# Designing a minibinder for a Pseudomonas histidine phosphatase family protein

Target sequence: MQATRLTLMCHARTAAQKQARFGLDEPLDVAWLEKRAEIGREYRNVRGLLCGPELRTRQTAALLDNEPRLVQALADCDFGRWRGLSVDELLQTEPQQLQAWRDDPDAAPHGGESVSHLCRRVGDWLASLENTPGHWLAVTHPFVIRAALINVLGCPAAMVNRIDIEPLSVIDLRFNHVWRLRAQGPAREVLE

Starting binder sequence: MKLSKKQEKLLKKVRKEYKKAFKKLFKENSEENGGDDYVSMSEAIDLALFFKKIEKYIKRKDKK

Backbone model:
Amino acid sequence: MQATRLTLMCHARTAAQKQARFGLDEPLDVAWLEKRAEIGREYRNVRGLLCGPELRTRQTAALLDNEPRLVQALADCDFGRWRGLSVDELLQTEPQQLQAWRDDPDAAPHGGESVSHLCRRVGDWLASLENTPGHWLAVTHPFVIRAALINVLGCPAAMVNRIDIEPLSVIDLRFNHVWRLRAQGPAREVLE
Amino acid sequence: MKLSKKQEKLLKKVRKEYKKAFKKLFKENSEENGGDDYVSMSEAIDLALFFKKIEKYIKRKDKK
């Protein structure tokens, strides 16, 4: 019996992602979502469904058959005064702060949460699940998933900049003594 | 420090090229062009900071 299996799912697309904006509490892009096949069919039998507190994660979780529980540790990185601003706007008004944030995972020029603090918060949450048996599905944000991978792989926090997480993608993590990233095998139907 | 007319012209051109590249990044990844309608914030930030580095290079007073 496996102690804990955790699947992290990125929320579905929002308009902010298409505009390269730091997120606001906005709804999912319904037109984008309507072009997608039904999601989450393989997760109907999970022990529990968790999601971040934001509208985009709540709406994504609502597409699944389970009642979601809100988890504050799954909240997006706190971008402070940068919420709603685009990269282009920041390049014009705060270029040095944008560079500093990119280069230094301890920097929080926006007044919110540094990348290092995010990695610590997510690492603490992963540790809290080590004795929580069963398969859990957590709907969250690209930065939270990136921070989870940093923790699982023991990477320097700056390596978040090398990880891209697409809408509705999933990452499979397992705890048996240590957290491990499990690469997905071929699609089930291929085996037949 | 004052910029030369040559430096000002180059900066204007670089800024124009940045705007084009930024728009192209999102257009090429649109579903209409065979993409997944996804461009990460990291890709957008890398592009922006790359062009900022070019601007800093042009602004160096003994470059030109």
């Amino acid at each position: 019996m496996q102690a804990t299996r955790l699947t992290l799912m990125c929320h579905a697309r929002t308009a902010a992602q298409k505009q390269a904006r730091f997120g606001l509490d906005e709804p999912l892009d319904v037109a984008w979502l309507e072009k997608r096949a039904e999601i989450g069919r393989e997760y109907r039998n999970v022990r529990g469904l968790l999601c971040g507190p934001e509208l985009r994660t709540r709406q994504t979780a609502a597409l699944l058959d389970n009642e979601p529980r809100l988890v504050q540790a799954l909240a997006d990185c706190d971008f402070g005064r940068w919420r709603g601003l685009s990269v282009d706007e920041l390049l014009q008004t705060e270029p040095q702060q944008l560079q500093a944030w990119r280069d230094d995972p301890d920097a929080a020029p926006h007044g919110g949460e540094s990348v290092s603090h995010l990695c610590r918060r997510v690492g603490d949450w992963l540790a809290s699940l080590e004795n929580t048996p069963g398969h859990w599905l957590a709907v969250t944000h690209p930065f939270v998933i990136r921070a989870a991978l940093i923790n699982v792989l023991g990477c320097p926090a700056a390596m978040v900049n090398r990880i891209d997480i697409e809408p509705l993608s999933v990452i499979d993590l397992r705890f048996n003594h240590v957290w491990r990233l499990r690469a997905q095998g071929p699609a089930r139907e291929v085996l037949e | 420090m004052k910029l030369s007319k040559k430096q000002e012209k180059l900066l204007k051109k670089v800024r124009k090229e940045y705007k084009k590249a930024f728009k192209k990044l999102f257009k090429e990844n649109s579903e209409e062009n065979g993409g997944d309608d996804y461009v990460s914030m990291s890709e957008a930030i890398d592009l922006a900071l790359f062009f900022k580095k070019i601007e800093k290079y042009i602004k160096r007073k003994d470059k030109k």

Every structure and change in binding described here is computed, not measured.

## Helix 2 and the target surface beneath it

Does D46E outperform the starting design, our first parent? The binder's Asp46, in helix 2, forms a salt bridge with the target's Arg102. No, their predicted binding is alike, so the parent stays. Glu46 keeps the bridge and lies against Arg102, though a few contacts elsewhere fade. Either acid seems to serve.

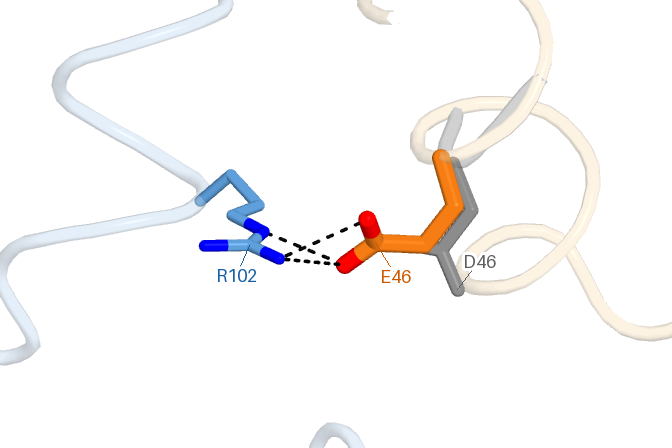
D46E beside the target's Arg102, with the old side chain in gray, the new one in orange and target residues in blue. Throughout, dashed lines are the polar contacts of just the one model drawn; some don't hold up in repeat predictions, and the text doesn't count them.

Would D46L, replacing that same bridging aspartate, strengthen the grip? No, predicted binding weakens, and the edit is dropped. The variant cannot be placed reliably. Since glutamate works here and leucine does not, the negative charge probably matters.

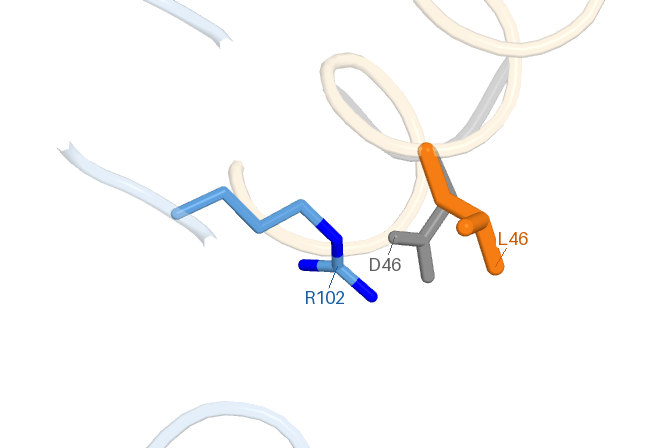
D46L beside the target's Arg102.

Would S40D, A48L and K52R be worth keeping together? The binder's loop residue Ser40 hydrogen-bonds to the target's Asp164, while Ala48 and Lys52 in helix 2 touch target Leu91, with Lys52 also reaching Pro95. No, predicted binding declines, and the parent stays. No dependable complex emerges. Asp40 might repel Asp164, but any of the edits could be responsible.

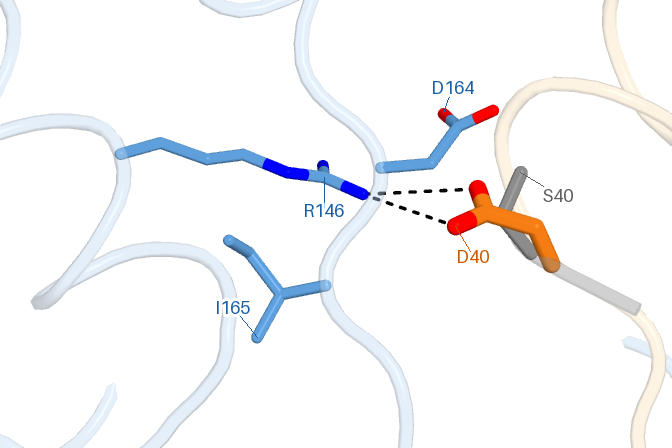
S40D with the target's Arg146, Asp164 and Ile165.

Does A44F outperform the parent? The binder's Ala44, in helix 2, only grazes the target's Ala20 and Val87. No, it is predicted to underperform and is set aside. Its position on the target is uncertain, perhaps because the gap is too narrow for a ring.

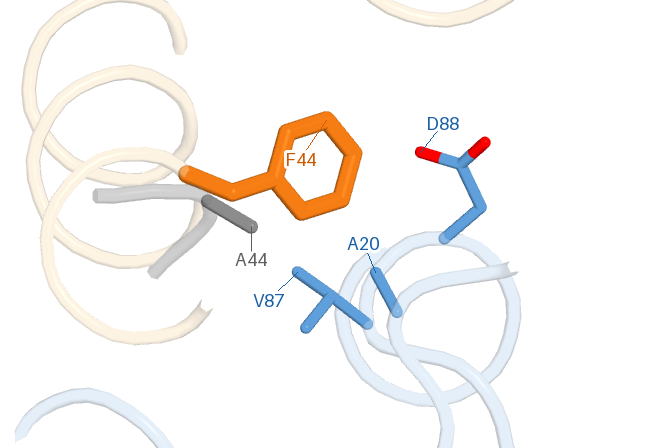
A44F with the target's Ala20, Val87 and Asp88.

Would M41K with L49R tighten binding? In the binder's helix 2, Met41 nestles against target Ala20, Arg21, Phe22 and Val87, and Leu49 against Leu98, Gln99 and Arg102. No, the predicted grip is far weaker, and neither is kept. The model finds no convincing fit. Both edits put positive charge into hydrophobic packing near an arginine, a plausible cost that cannot be divided between them.

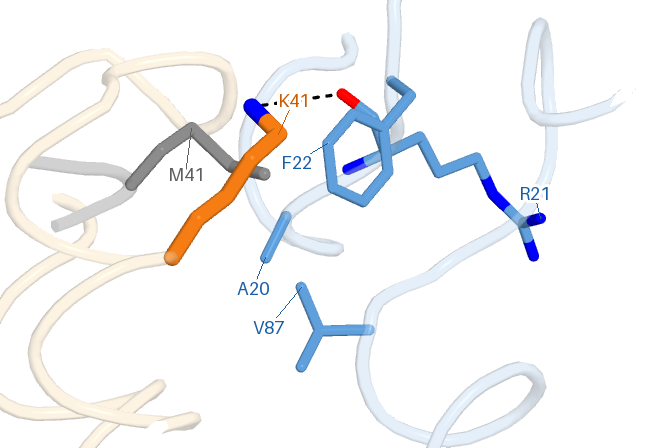
M41K with the target's Ala20, Arg21, Phe22 and Val87.

## The loop and its flanking helices

Would Y38W with E43K be worth adopting? The binder's loop residue Tyr38 covers target Ile165, Glu166 and Pro167 and hydrogen-bonds to the Ile165 backbone; Glu43, in helix 2, sits near the like-charged target Asp164. Not especially: predicted binding barely changes, and the parent stays. Trp38 trades Ile165 for Gln17, while Lys43 hardly reaches Asp164. Relieved repulsion may offset the lost hydrogen bond.

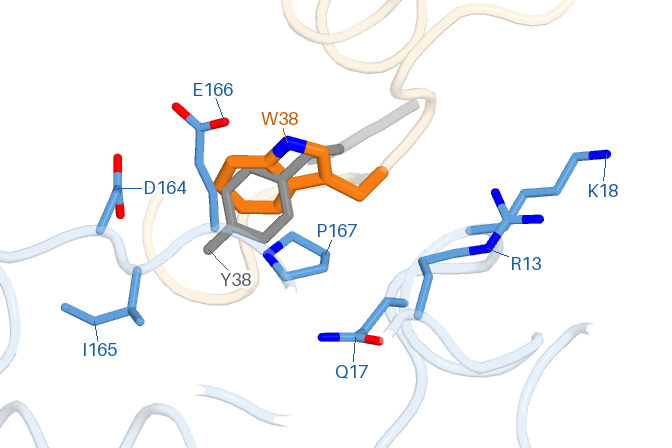
Y38W with target residues including Gln17, Ile165, Glu166 and Pro167.

Does F26E outperform the parent? The binder's Phe26, in helix 1, rests on the target's Lys18 and Ala20. No, they are predicted to perform alike, so Phe26 remains. Glu26 only brushes Lys18, and the binder's Asp37 loses its salt bridge to target Arg13. The ring appears dispensable.

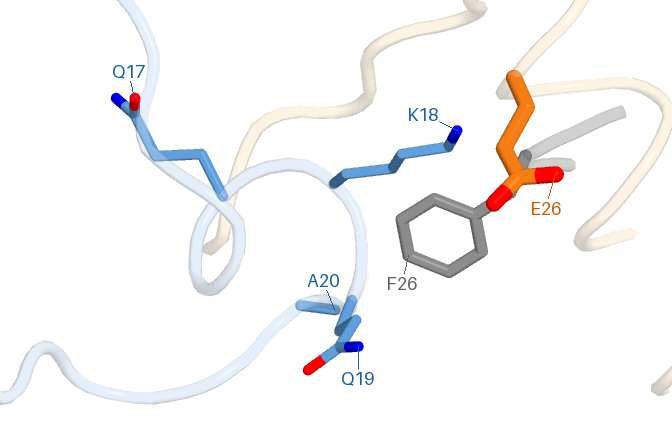
F26E with the target's Gln17, Lys18, Gln19 and Ala20.

Would S42N strengthen the grip? The binder's Ser42, in helix 2, hydrogen-bonds to the target's Arg102. Yes, predicted binding strengthens, and this variant becomes the parent. Asn42 still bonds to Arg102 and adds hydrogen bonds to the target's Asp164 and the backbone of Asn161 and Ile163. Its longer amide, both donor and acceptor, probably reaches partners that serine cannot.

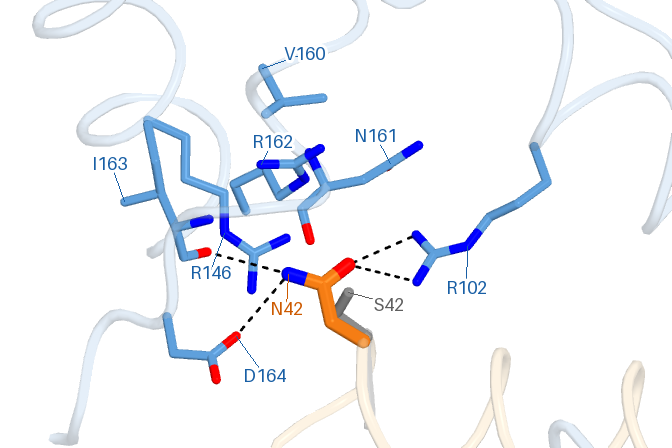
S42N with target residues including Arg102, Asn161, Ile163 and Asp164.

Are K19L, F22Y, E31K and S40V worth keeping as a set? In the binder's helix 1, Lys19 pairs with target Asp88, Phe22 skims Ala20 and Asp88, and Glu31 pairs with Lys35 and Arg36. In its loop, Ser40 bonds to target Asp164. No, predicted binding declines steeply, and the set is discarded. No trustworthy arrangement is found. Lost salt bridges, a lost hydroxyl and a lysine facing positive charges could all contribute.

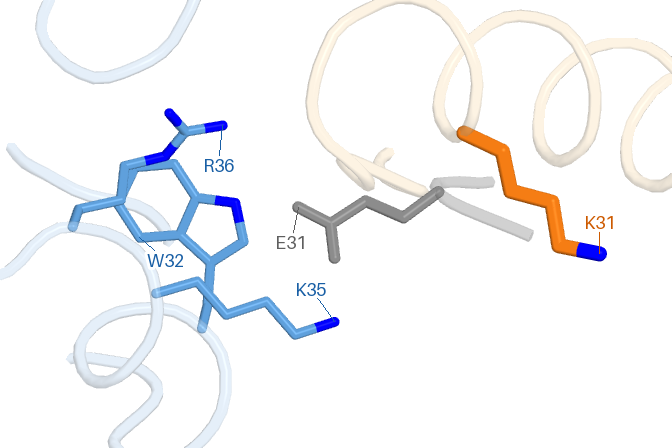
E31K with the target's Trp32, Lys35 and Arg36.

Does combining F26M, Y38E and L49N outperform the parent? The binder's Phe26 now touches target Lys18 through Ala20, Tyr38 covers Ile165 through Pro167, and Leu49 meets Leu98, Gln99 and Arg102. No, it is predicted to underperform badly, and the parent stays. Its placement is unresolved. Glu38 may repel target Glu166 and Asn49 gives up hydrophobic surface, but neither is tested alone.

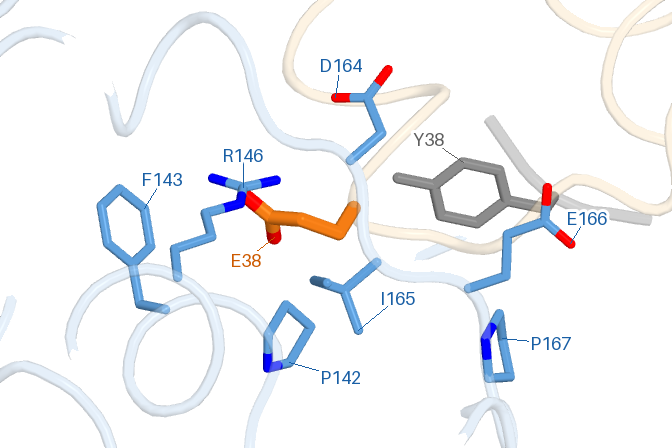
Y38E, with the variant laid onto the parent's pose, near target residues including Ile165, Glu166 and Pro167.

## The helix 2 face and the rim of the interface

Would D37E, I45V and E55R improve the grip? The binder's loop residue Asp37 meets target Arg13 through a salt bridge and a backbone hydrogen bond, and touches Trp32. In helix 2, Ile45 contacts target Val87, Trp101 and Arg102, while Glu55 has no steady partner. No, predicted binding stays roughly where it was, and so does the parent. Arg55 leans on target Leu91 and bonds to its backbone, but Glu37 keeps only its backbone bond, Val45 leaves Trp101, and the binder's Glu31 loses its salt bridges. Gains and losses may cancel.

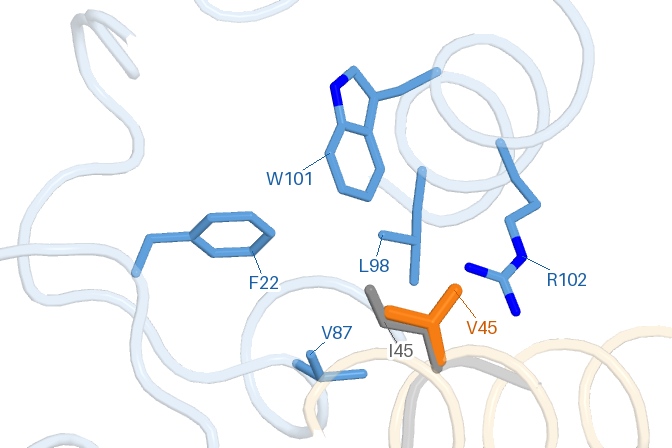
I45V with target residues including Val87, Trp101 and Arg102.

Would I45V and E55R be worth adopting alongside Y38W instead? The binder's Ile45 and Glu55 start as in the previous round, with Tyr38 on target Ile165 through Pro167. Yes, predicted binding improves, and all three enter the parent. Trp38 loses the hydrogen bond but covers that stretch plus target Gln17. Val45 and Arg55 behave as before, and the binder's Arg15 gains a salt bridge to target Asp88. Broader packing may help, though each edit has also appeared in a neutral round, so the credit belongs to the combination.

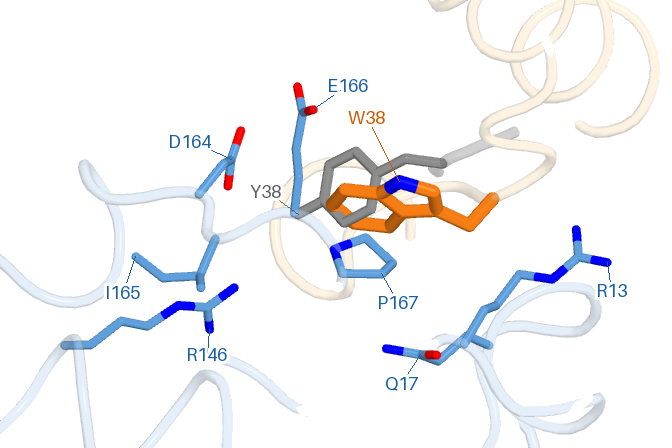
Y38W with target residues including Gln17, Ile165, Glu166 and Pro167.

Does E43I outperform the parent? The binder's Glu43 still sits near the negative charge of target Asp164. No, it is predicted to fall far short and is rejected. The model cannot settle on a complex, and the contacts do not explain why. Lysine was tolerated here alongside Y38W, so the position may need a flexible, polar side chain or may suffer from isoleucine's branching.

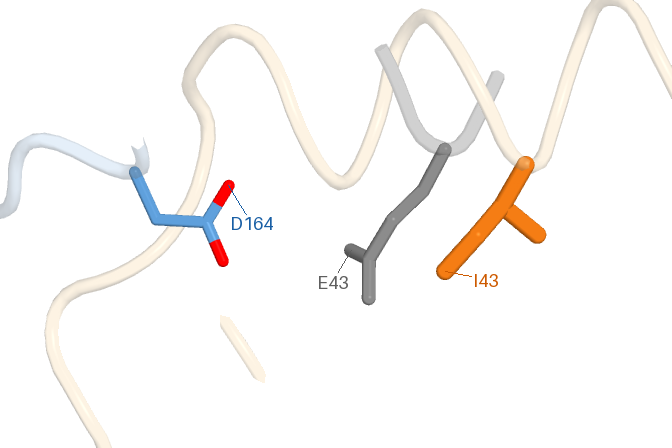
E43I beside the target's Asp164.

Would F26L with N33H strengthen binding? The binder's Phe26 now touches only target Lys18, and Asn33, in the loop, has no lasting contact. Yes, the predicted grip strengthens, giving a new parent. Leu26 stays on Lys18, and His33 just reaches target Arg36 and Glu166. The binder's Asp36 no longer crowds Glu166, although Asp37 lacks its Arg13 salt bridge. Eased repulsion may contribute, but neither edit is isolated.

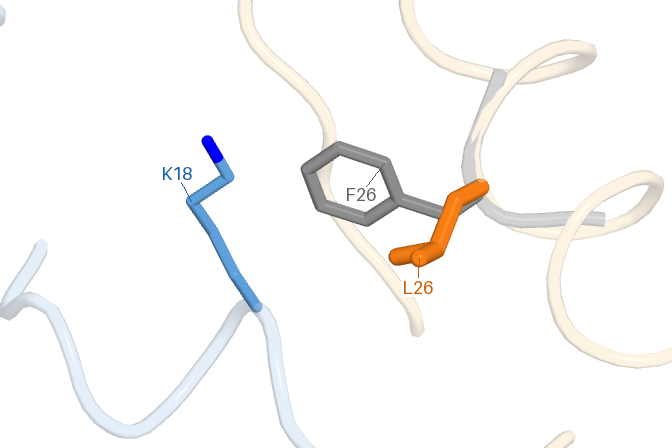
F26L beside the target's Lys18.

Would L10E, D37E, K61Q and K64Q be worth keeping? The binder's Asp37 holds a backbone hydrogen bond to target Arg13; Leu10 in helix 1 and Lys61 and Lys64 in the tail make no steady contact. Yes, predicted binding improves, and all are kept. Glu37 retains the bond and adds packing against target Lys18, while the binder's Asp36 gains a salt bridge to target Arg36. The other edited residues stay off the target. A better-seated loop or a less positive binder could explain the gain.

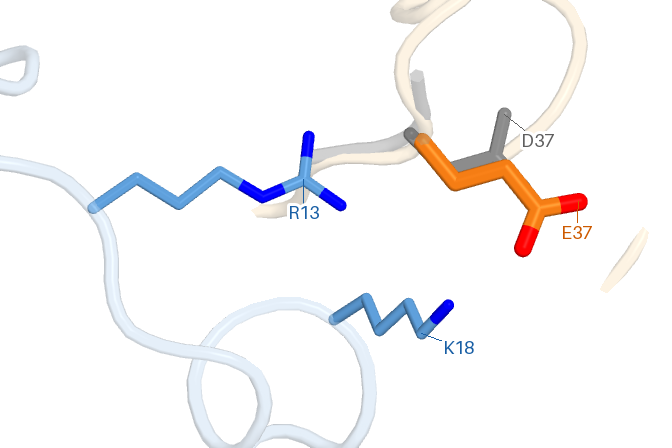
D37E with the target's Arg13 and Lys18.

## What this target wants from a binder

The best design carries L10E, F26L, N33H, D37E, Y38W, S42N, I45V, E55R, K61Q and K64Q. It is predicted to bind far better than the start, with a confidently modelled interface.

Final binder sequence: MKLSKKQEKELKKVRKEYKKAFKKLLKENSEEHGGDEWVSMNEAVDLALFFKKIRKYIKRQDKQ

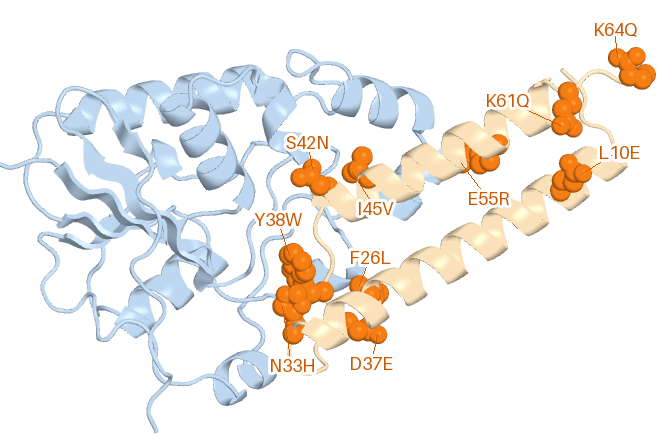
The final complex, with the target in pale blue, the binder in pale orange and side chains that differ from the start as orange spheres.

The predictions favor a helix 2 that combines polar anchors with hydrophobic packing. The best-supported anchors are asparagine at binder position 42, bonding to target Asp164 and the nearby backbone, and an acid at 46, facing target Arg102. Around them, binder Met41, Val45, Ala48 and Leu49 cover target Ala20, Phe22, Val87, Leu91 and Leu98, while position 44 appears to need a small side chain.

In the binder's loop, the models favor an aromatic residue at 38 over target Glu166 and Pro167, Ser40 bonding to target Asp164, and Asp36 facing target Lys35 and Arg36. At the rim, binder Arg15 and Lys19 pair with target Asp88, and Arg55 meets the target's Leu91 backbone. These preferences rest on modelled contacts and grouped edits, so they are less certain.

The predictions argue against leucine at binder position 46, phenylalanine at 44 and isoleucine at 43. More tentatively, they discourage charged or polar replacements at 41 and 49, an acid at 38, and giving up the serine at 40.